# Substitutions in a minibinder against a Bacillota RNA helicase

The binder covers a surface of the target made from a stretch of helix, several strands and neighboring loops, where aromatic and aliphatic side chains lie among acidic and polar ones. The target is an RNA helicase from Bacillota, possibly a single domain of it, and the binder is a 77-residue minibinder that meets it with its first and third helices. All structures and effects described here come from computation, not from experiment.

Target sequence: MKRLKIMLDFISGPLWKDVFDTQKKELVTGIEVVDNDEYLQKINEEIQALYSFYYKINYNNEPVYFDKKQERLDKEKMLDLLGRLIDRINEINDGSFVIDDRETERIRNL

Starting binder: GREEELLFMQEAAEPFEKYAEKKGNPYFKEVLEKFKKYLADDTPEAYAKAKKYLREAISIYMEEKQGEEPEEEELNQ

Structure prediction before any mutation:
């Protein structure tokens, strides 16, 4: 049974595209119903952009800074986006995978 | 988009190299060399590896920063 990891990181995730698709010549999750769903791709990019914005490169004489205050201020927005992502995944799940959500509880406790 | 991502990644190289020179961590330097190597390559696989090594560099930096001793102790001597 395939596992669909939901995890936030800089310029990556929440859907992790670690499998090379030789026909598309691009990296995908490897779960076809997820990779082919346009709504999931749009919300995935929105979450990724929001989370990546918390990282500041070359900020205040440091190579990188993570803005924890902004993440807390955005808590409800991120929960809404993650909720919409997960709801859509559940709508299209054909039984071929399970969700491994590593972020929603963390964000809820910010 | 990818163009904005690439600019951010390109901007990151110099600050991390300066940090690496100050700390002397050979593993961190190796990670940065791989980051720069893959960032220069124009394939989807190389781009994904560049992102992976940049994330690794960020992780090492933040872990090392948390492990630094408080500076206040030195000021009180």
């Amino acid at each position: 049974m395939k596992r669909l990891k939901i995890m936030l990181d800089f310029i990556s995730g929440p859907l992790w595209k670690d499998v090379f698709d030789t026909q598309k010549k691009e990296l995908v999750t490897g779960i076809e119903v997820v990779d082919n769903d346009e709504y999931l791709q749009k919300i995935n990019e929105e979450i990724q952009a929001l989370y990546s914005f918390y990282y500041k490169i070359n900020y205040n004489n440091e190579p990188v800074y993570f803005d924890k205050k902004q993440e807390r201020l955005d808590k409800e927005k991120m929960l809404d986006l993650l909720g919409r992502l997960i709801d859509r995944i559940n709508e299209i799940n054909d039984g071929s995978f399970v969700i491994d959500d590593r972020e929603t509880e963390r964000i809820r406790n910010l | 988009g990818r163009e904005e991502e690439l600019l951010f990644m390109q901007e990151a190289a110099e600050p991390f190299e300066k940090y690496a020179e100050k700390k002397g961590n050979p593993y961190f330097k190796e990670v940065l060399e791989k980051f720069k190597k893959y960032l220069a390559d124009d394939t989807p696989e190389a781009y994904a590896k560049a992102k992976k090594y940049l994330r690794e560099a960020i992780s090492i930096y933040m872990e090392e920063k948390q492990g630094e001793e408080p500076e206040e102790e030195e000021l009180n001597q």

Each variant is made from the running best and compared with it, beginning with the starting binder.

## Glu5→Arg

How does Glu5→Arg alter the interaction between binder and target?

The predicted interaction is diminished. Glu5, in the binder's first helix, rests against the target's Ile11. Arginine gives that up for a salt bridge with the target's Glu45 and a hydrogen bond to its Gln48. The new polar contacts apparently do not make up for leaving Ile11, and glutamate stays.

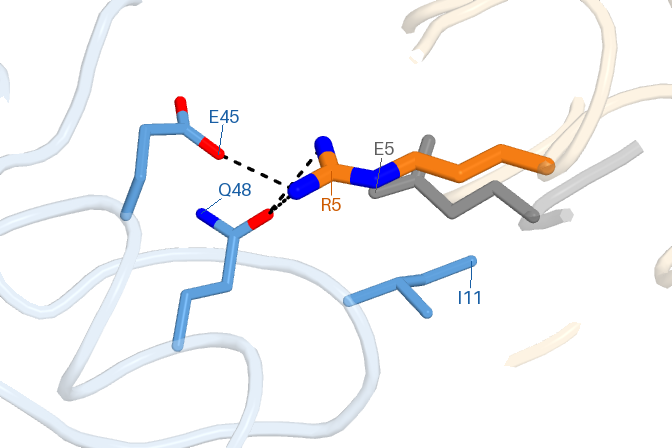
Glu5→Arg beside the target's Ile11, Glu45 and Gln48, with the old side chain in gray, the new one in orange and target residues in blue. Throughout, dashed lines are the polar contacts of just the one model drawn; a bond that most other predictions lack is treated as absent in the text.

## Glu5→Ile

What happens to binding if Glu5→Ile is introduced?

Predicted binding drops sharply, so the substitution is discarded. Isoleucine might seem a natural partner for the target's Ile11, yet it finds no steady contact. Elsewhere, binder Arg55 gains the target's Phe10 but loses Trp16 and its salt bridge to Asp9, while binder Met62 leaves the target's Phe66. This suggests a disturbance well beyond position 5.

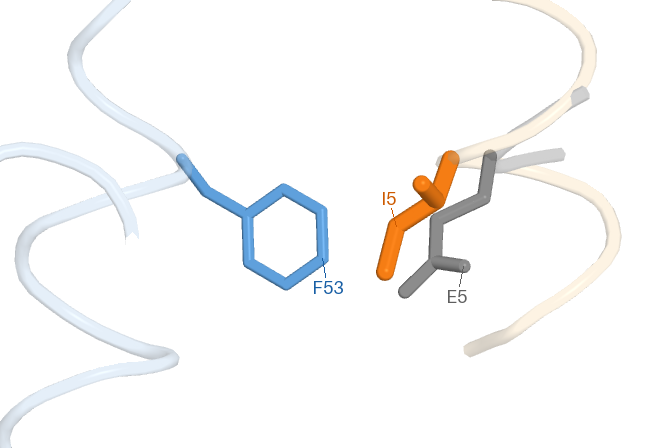
Glu5→Ile with the target's Phe53, the old binder laid onto the new pose.

## Tyr61→Lys + Met62→Arg

Is the Tyr61→Lys + Met62→Arg variant a stronger binder?

No, it is predicted to be far weaker and is set aside. In the binder's third helix, Tyr61 lies against the target's Pro63 and Val64, and Met62 against its Val64 and Phe66. Lys61 keeps Pro63 and adds a salt bridge to the target's Glu62 and a hydrogen bond to the Val64 backbone, but Arg62 only grazes the target's Tyr55. Charged side chains probably suit this nonpolar patch poorly, though the blame cannot be divided between them.

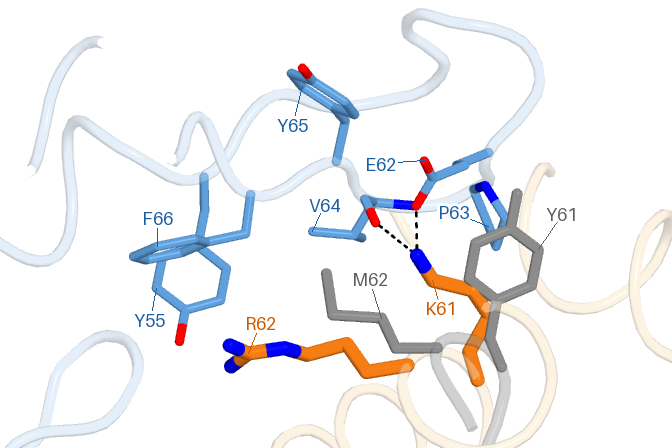
Tyr61→Lys + Met62→Arg with the target's Tyr55, Glu62, Pro63, Val64, Tyr65 and Phe66.

## Glu5→Asp + Tyr27→Glu

What does Glu5→Asp + Tyr27→Glu do to the interaction?

It leaves the modelled interaction essentially unaltered, and neither substitution is kept. Aspartate preserves both the negative charge and the contact with the target's Ile11. Position 27, in the binder's second helix, has no lasting contact with the target before or after, which fits the lack of an effect.

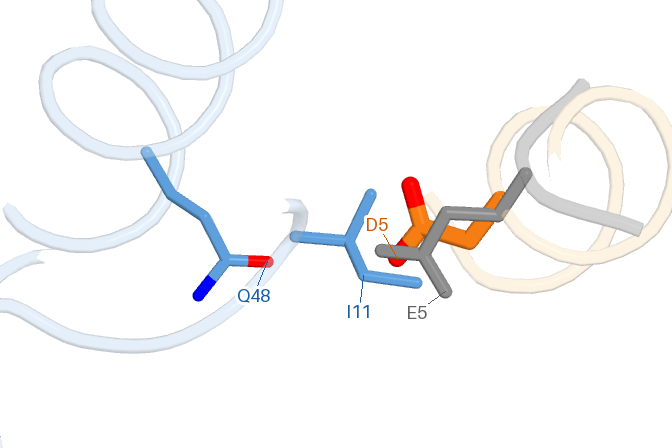
Glu5→Asp with the target's Ile11 and Gln48.

## Arg55→Ala

Suppose Arg55→Ala is introduced: what happens to binding?

Computed binding decreases greatly, so arginine stays. From the binder's third helix, Arg55 forms a salt bridge with the target's Asp9, hydrogen-bonds to its Ser12 and leans on its Trp16. Alanine is too short for any of this. Binder Lys51 also loses its hydrogen bond to the target's Ile11 backbone, so the arginine appears to anchor the binder along this loop.

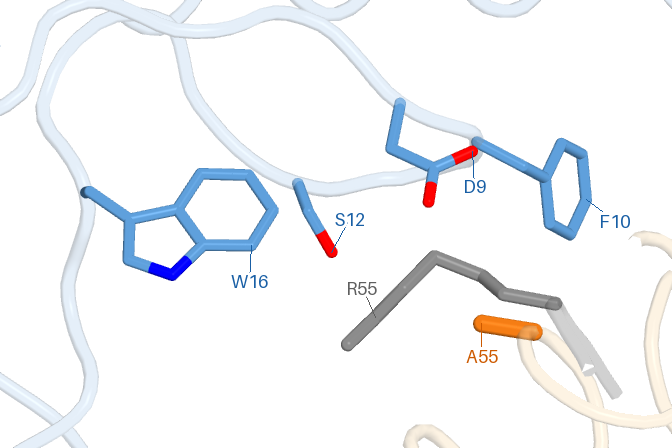
Arg55→Ala with the target's Asp9, Phe10, Ser12 and Trp16.

## Glu5→Asn

Does Glu5→Asn make a stronger binder?

Yes, it is predicted to be stronger and becomes the running best. Asparagine keeps the contact with the target's Ile11 and adds a hydrogen bond to its Gln48. A compact, neutral amide seems able to serve both neighbors, whereas arginine reached Gln48 but left Ile11. Binder Phe8, Glu11 and Tyr19 also gain contact with the target's Phe10, Ile57 and Pro63, respectively.

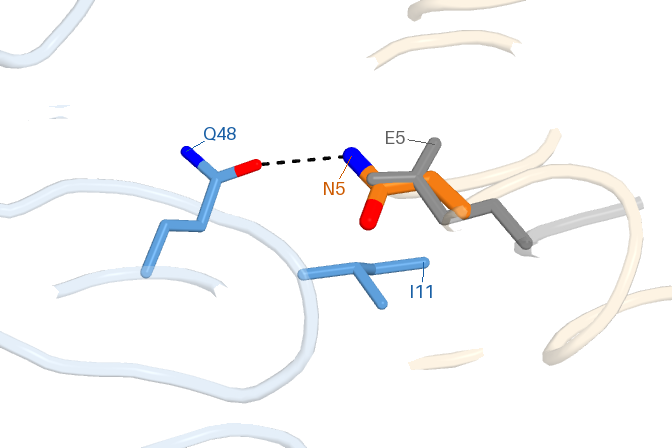
Glu5→Asn with the target's Ile11 and Gln48.

## Lys51→Phe + Met62→Ile

How is the interaction altered by Lys51→Phe + Met62→Ile?

It is predicted to be greatly diminished, and the pair is dropped. The computation cannot place this variant reliably on the target, so its contacts are unknown. Phenylalanine cannot offer the side-chain hydrogen bond that binder Lys51 makes to the target's Ile11 backbone, and branched isoleucine may not reach the target's Val64 and Phe66 as methionine does. Either or both could be responsible.

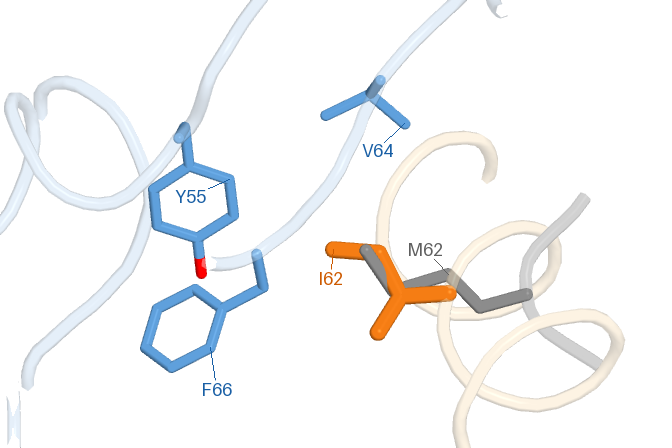
Met62→Ile with the target's Tyr55, Val64 and Phe66.

## Met62→Tyr

What becomes of binding with Met62→Tyr?

Predicted binding stays about where it was, and methionine is retained. Tyrosine still touches the target's Val64, and it replaces the nonpolar contact with the target's Phe66 by a hydrogen bond to that residue's backbone. In this design, the exchange looks roughly even.

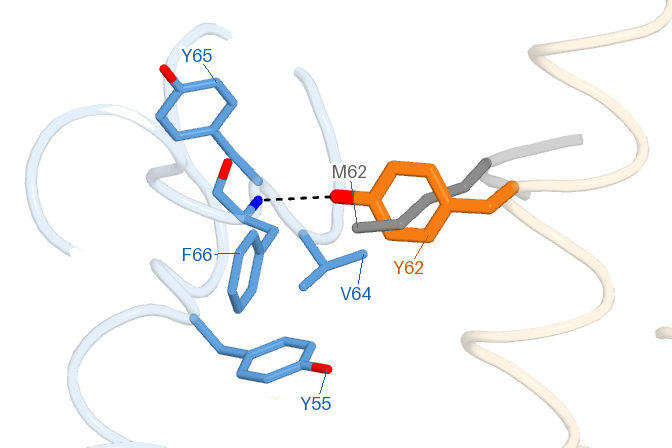
Met62→Tyr with the target's Tyr55, Val64, Tyr65 and Phe66.

## Ala12→Leu

Is Ala12→Leu a stronger binder than the running best?

Yes, the prediction is for stronger binding, and Leu12 is carried forward with Asn5. Alanine at this position in the binder's first helix reaches only the target's Ile57. Leucine extends to its Phe10 and Val64 as well, probably filling nonpolar space that a methyl group leaves open. Binder Tyr19 and Tyr61 lose contacts with the target's Pro63 and Glu62, respectively, but the gain seems to outweigh that.

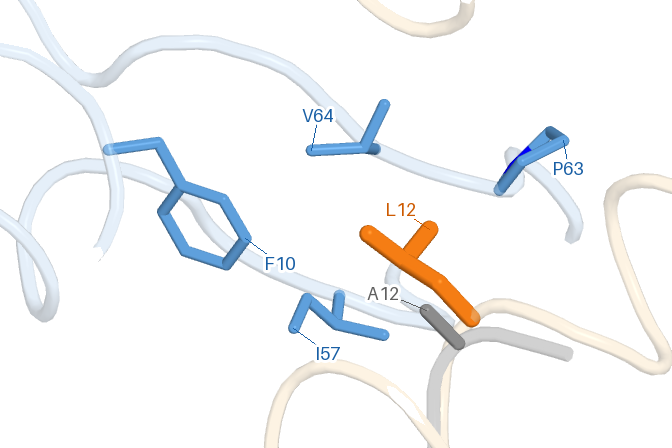
Ala12→Leu with the target's Phe10, Ile57, Pro63 and Val64.

## Met62→Tyr with Leu12 in place

How does Met62→Tyr alter the interaction now that the binder has Leu12?

The computed interaction is greatly diminished, and methionine stays. Met62 now nestles among the target's Tyr55, Val64, Tyr65 and Phe66, while tyrosine offers only its hydrogen bond to the Phe66 backbone. Binder Ile58 also loses the target's Tyr55. The substitution that was neutral earlier probably costs more here because methionine has more packing to lose.

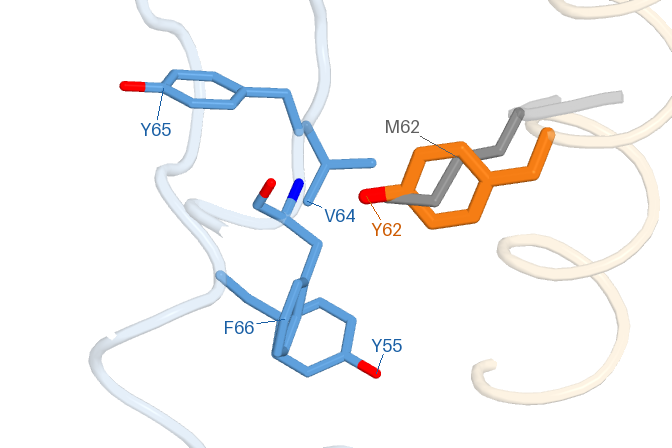
Met62→Tyr with the target's Tyr55, Val64, Tyr65 and Phe66.

## Glu11→Pro + Arg55→Tyr

What happens to binding on introducing Glu11→Pro + Arg55→Tyr?

Binding is expected to fall steeply, and the variant is discarded. Binder Pro11 touches the target's Ile57 as glutamate did, although proline tends to strain a helix. Binder Tyr55 lies against the target's Phe10 and Ile11 and hydrogen-bonds to Ser12 and the Phe10 backbone, but it lacks arginine's Asp9 salt bridge and Trp16 contact. Binder Met62 also leaves the target's Val64 and Phe66. Losing the salt bridge fits the Arg55→Ala result, but the proline may contribute too.

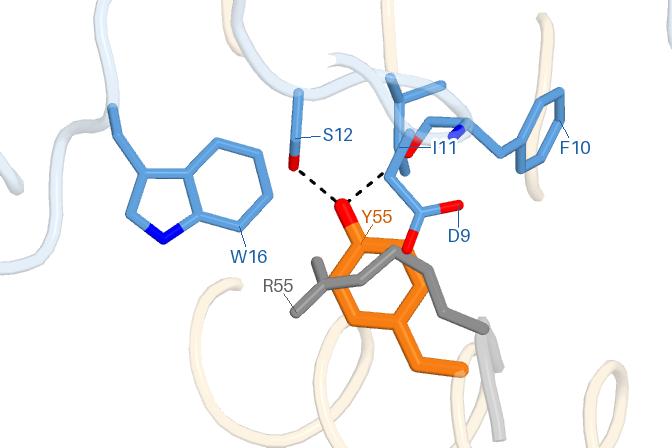
Arg55→Tyr with the target's Asp9, Phe10, Ile11, Ser12 and Trp16.

## Leu12→Asp

Is the Leu12→Asp variant a stronger binder?

No, it is modelled as much weaker, so leucine remains. Aspartate holds on to the target's Ile57 but loses its Phe10 and Val64. Besides shrinking the side chain, the substitution puts a carboxylate among nonpolar groups, which likely cannot repay the cost of stripping away its water.

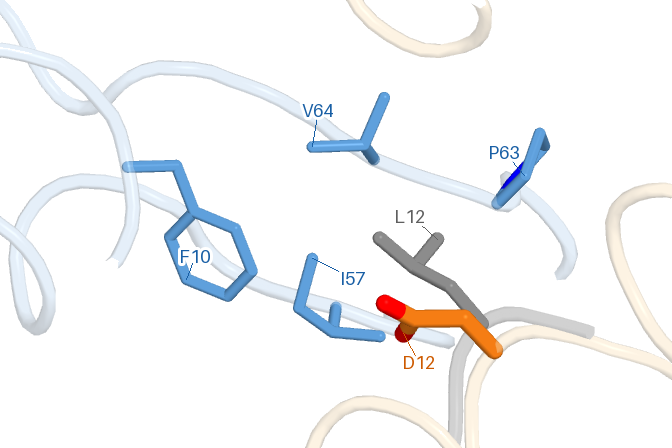
Leu12→Asp with the target's Phe10, Ile57, Pro63 and Val64.

## Leu12→Ala + Ile58→Leu

What effect does Leu12→Ala + Ile58→Leu have on the interaction?

The predicted interaction is much diminished, and neither substitution is kept. Binder Ala12 again reaches only the target's Ile57. In the binder's third helix, Leu58 keeps isoleucine's contacts with the target's Phe10 and Tyr55 and adds Val64, while binder Met62 loses the target's Phe66. Undoing Ala12→Leu plausibly explains part of the drop, but the effect of Leu58 alone is unknown.

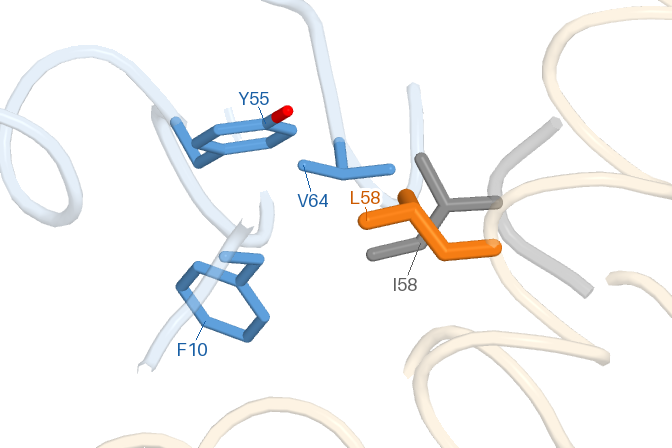
Ile58→Leu with the target's Phe10, Tyr55 and Val64.

## Gly1→Ser

If Gly1→Ser is introduced, what happens to binding?

Computed binding stays put, and glycine is retained. The binder's first residue hydrogen-bonds to the target's Glu45 through its backbone, which serine does just as well. The added side chain appears to contribute nothing.

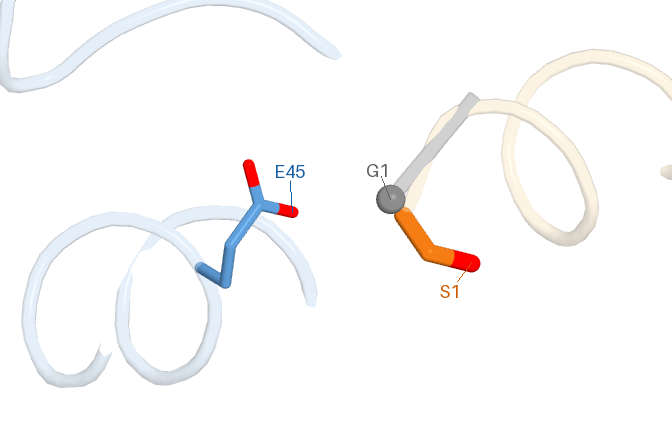
Gly1→Ser with the target's Glu45.

## Lys51→Glu

Does the Lys51→Glu variant bind more strongly?

No, it is predicted to bind far more weakly and is dropped. Glutamate at this position in the binder's third helix still touches the target's Ile11, but the hydrogen bond to that residue's backbone is gone. Lysine can donate a hydrogen bond to a backbone carbonyl and a carboxylate cannot, which is a likely reason. Negative charge may also be unwelcome near a loop that carries the target's Asp9.

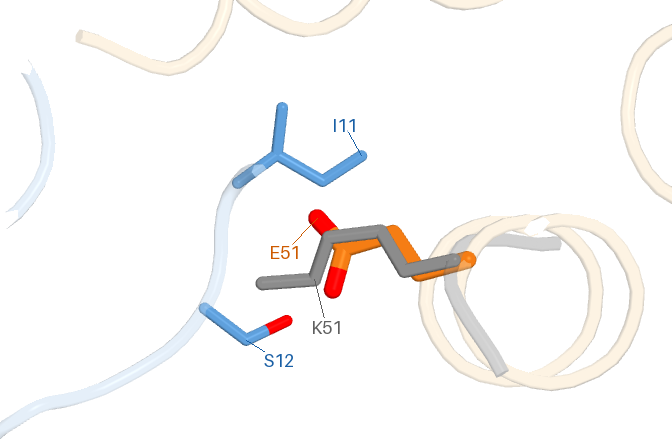
Lys51→Glu with the target's Ile11 and Ser12.

## Glu4→Arg + Phe8→Leu

How does Glu4→Arg + Phe8→Leu alter the interaction?

The predicted interaction is enhanced, and this variant becomes the running best. Both positions lie in the binder's first helix. Glu4 only brushes the target's Ala49, whereas Arg4 forms a salt bridge with the target's Glu45, hydrogen-bonds to Gln48 and lies along Ala49 and Phe53. Leu8 keeps phenylalanine's contacts with the target's Phe10, Ile11, Phe53 and Ile57 but not Ser52, and binder Leu12 loses the target's Phe10. Arginine's charge and reach offer an appealing explanation, but neither substitution is tested alone.

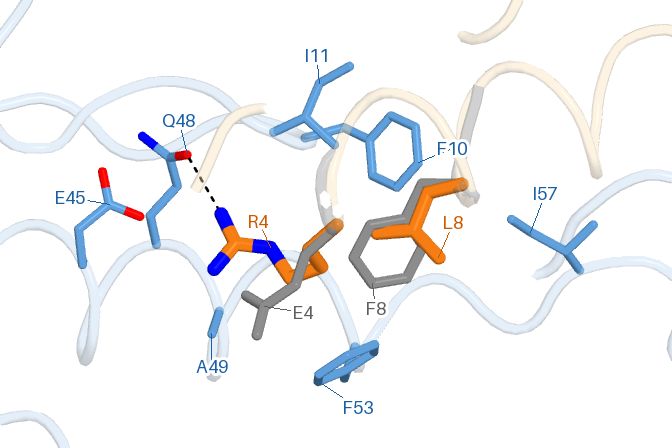
Glu4→Arg + Phe8→Leu with the target's Phe10, Ile11, Glu45, Gln48, Ala49, Phe53 and Ile57.

## Tyr61→Ala

What happens to binding with Tyr61→Ala?

Predicted binding decreases, so tyrosine stays. The ring of binder Tyr61 covers the target's Pro63 and Val64, and alanine makes no steady contact. Binder Leu12 also shifts away from those residues and toward the target's Phe10. The ring probably supplies useful nonpolar surface at this end of the interface.

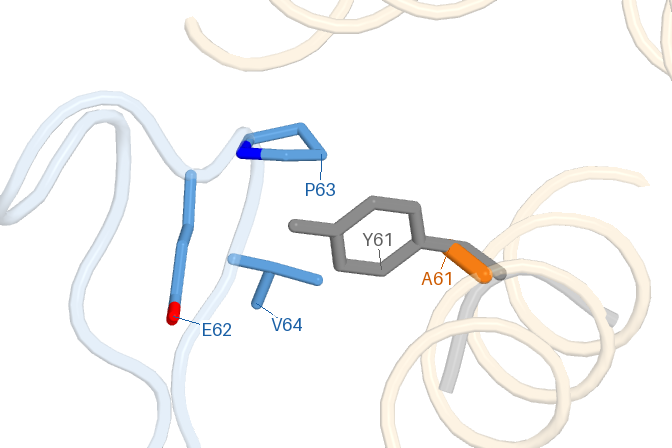
Tyr61→Ala with the target's Glu62, Pro63 and Val64.

## Leu12→Phe + Tyr19→Met

Is the Leu12→Phe + Tyr19→Met variant a stronger binder?

No, it is computed to be weaker and is not kept. Binder Phe12 retains the target's Ile57 and Val64 and trades Pro63 for Phe10, while binder Met19 settles against Pro63, which tyrosine only skimmed. Farther away, binder Arg4 loses the target's Phe53, and binder Arg55 packs less against the target's Ser12. The larger ring may nudge the binder out of position, but the contacts do not clearly explain the result or separate the substitutions.

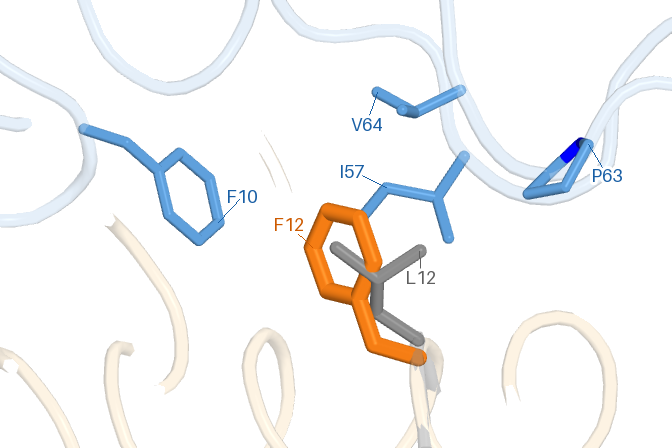
Leu12→Phe with the target's Phe10, Ile57, Pro63 and Val64.

## The best design and what the target wants

The best design overall carries Glu4→Arg + Glu5→Asn + Phe8→Leu + Ala12→Leu. It is predicted to bind far better than the starting binder, and its interface is modelled with confidence.

Final binder: GRERNLLLMQELAEPFEKYAEKKGNPYFKEVLEKFKKYLADDTPEAYAKAKKYLREAISIYMEEKQGEEPEEEELNQ

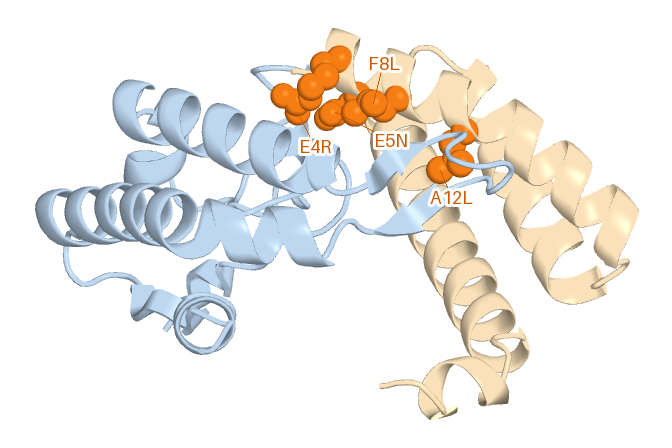
The whole final complex, with the target in pale blue, the binder in pale orange and the side chains that differ from the start as orange spheres.

The predictions favor a nonpolar center over the target's Phe10, Ile57 and Pro63 to Phe66. On the binder, that means leucine at 12, a large ring such as tyrosine at 61, and flexible methionine at 62. Binder Leu8, Phe16, Leu54 and Ile58 complete this surface, although their individual contributions are not isolated.

Around that center, the predictions favor well-placed hydrogen-bond donors. Binder Arg55 pairs with the target's Asp9 and Ser12, and binder Lys51 with the target's Ile11 backbone. Position 5 does best with a compact, neutral amide that touches both Ile11 and Gln48 of the target. Arginine at 4, favored together with leucine at 8, reaches the target's Glu45.

The predictions disfavor aspartate at 12, glutamate at 51, alanine at 55 or 61, arginine or isoleucine at 5, and charges at 61 and 62 together. They also disfavor tyrosine at 62 once Leu12 is present. On this surface, a new salt bridge or hydrogen bond is not expected to help when it comes at the cost of established packing.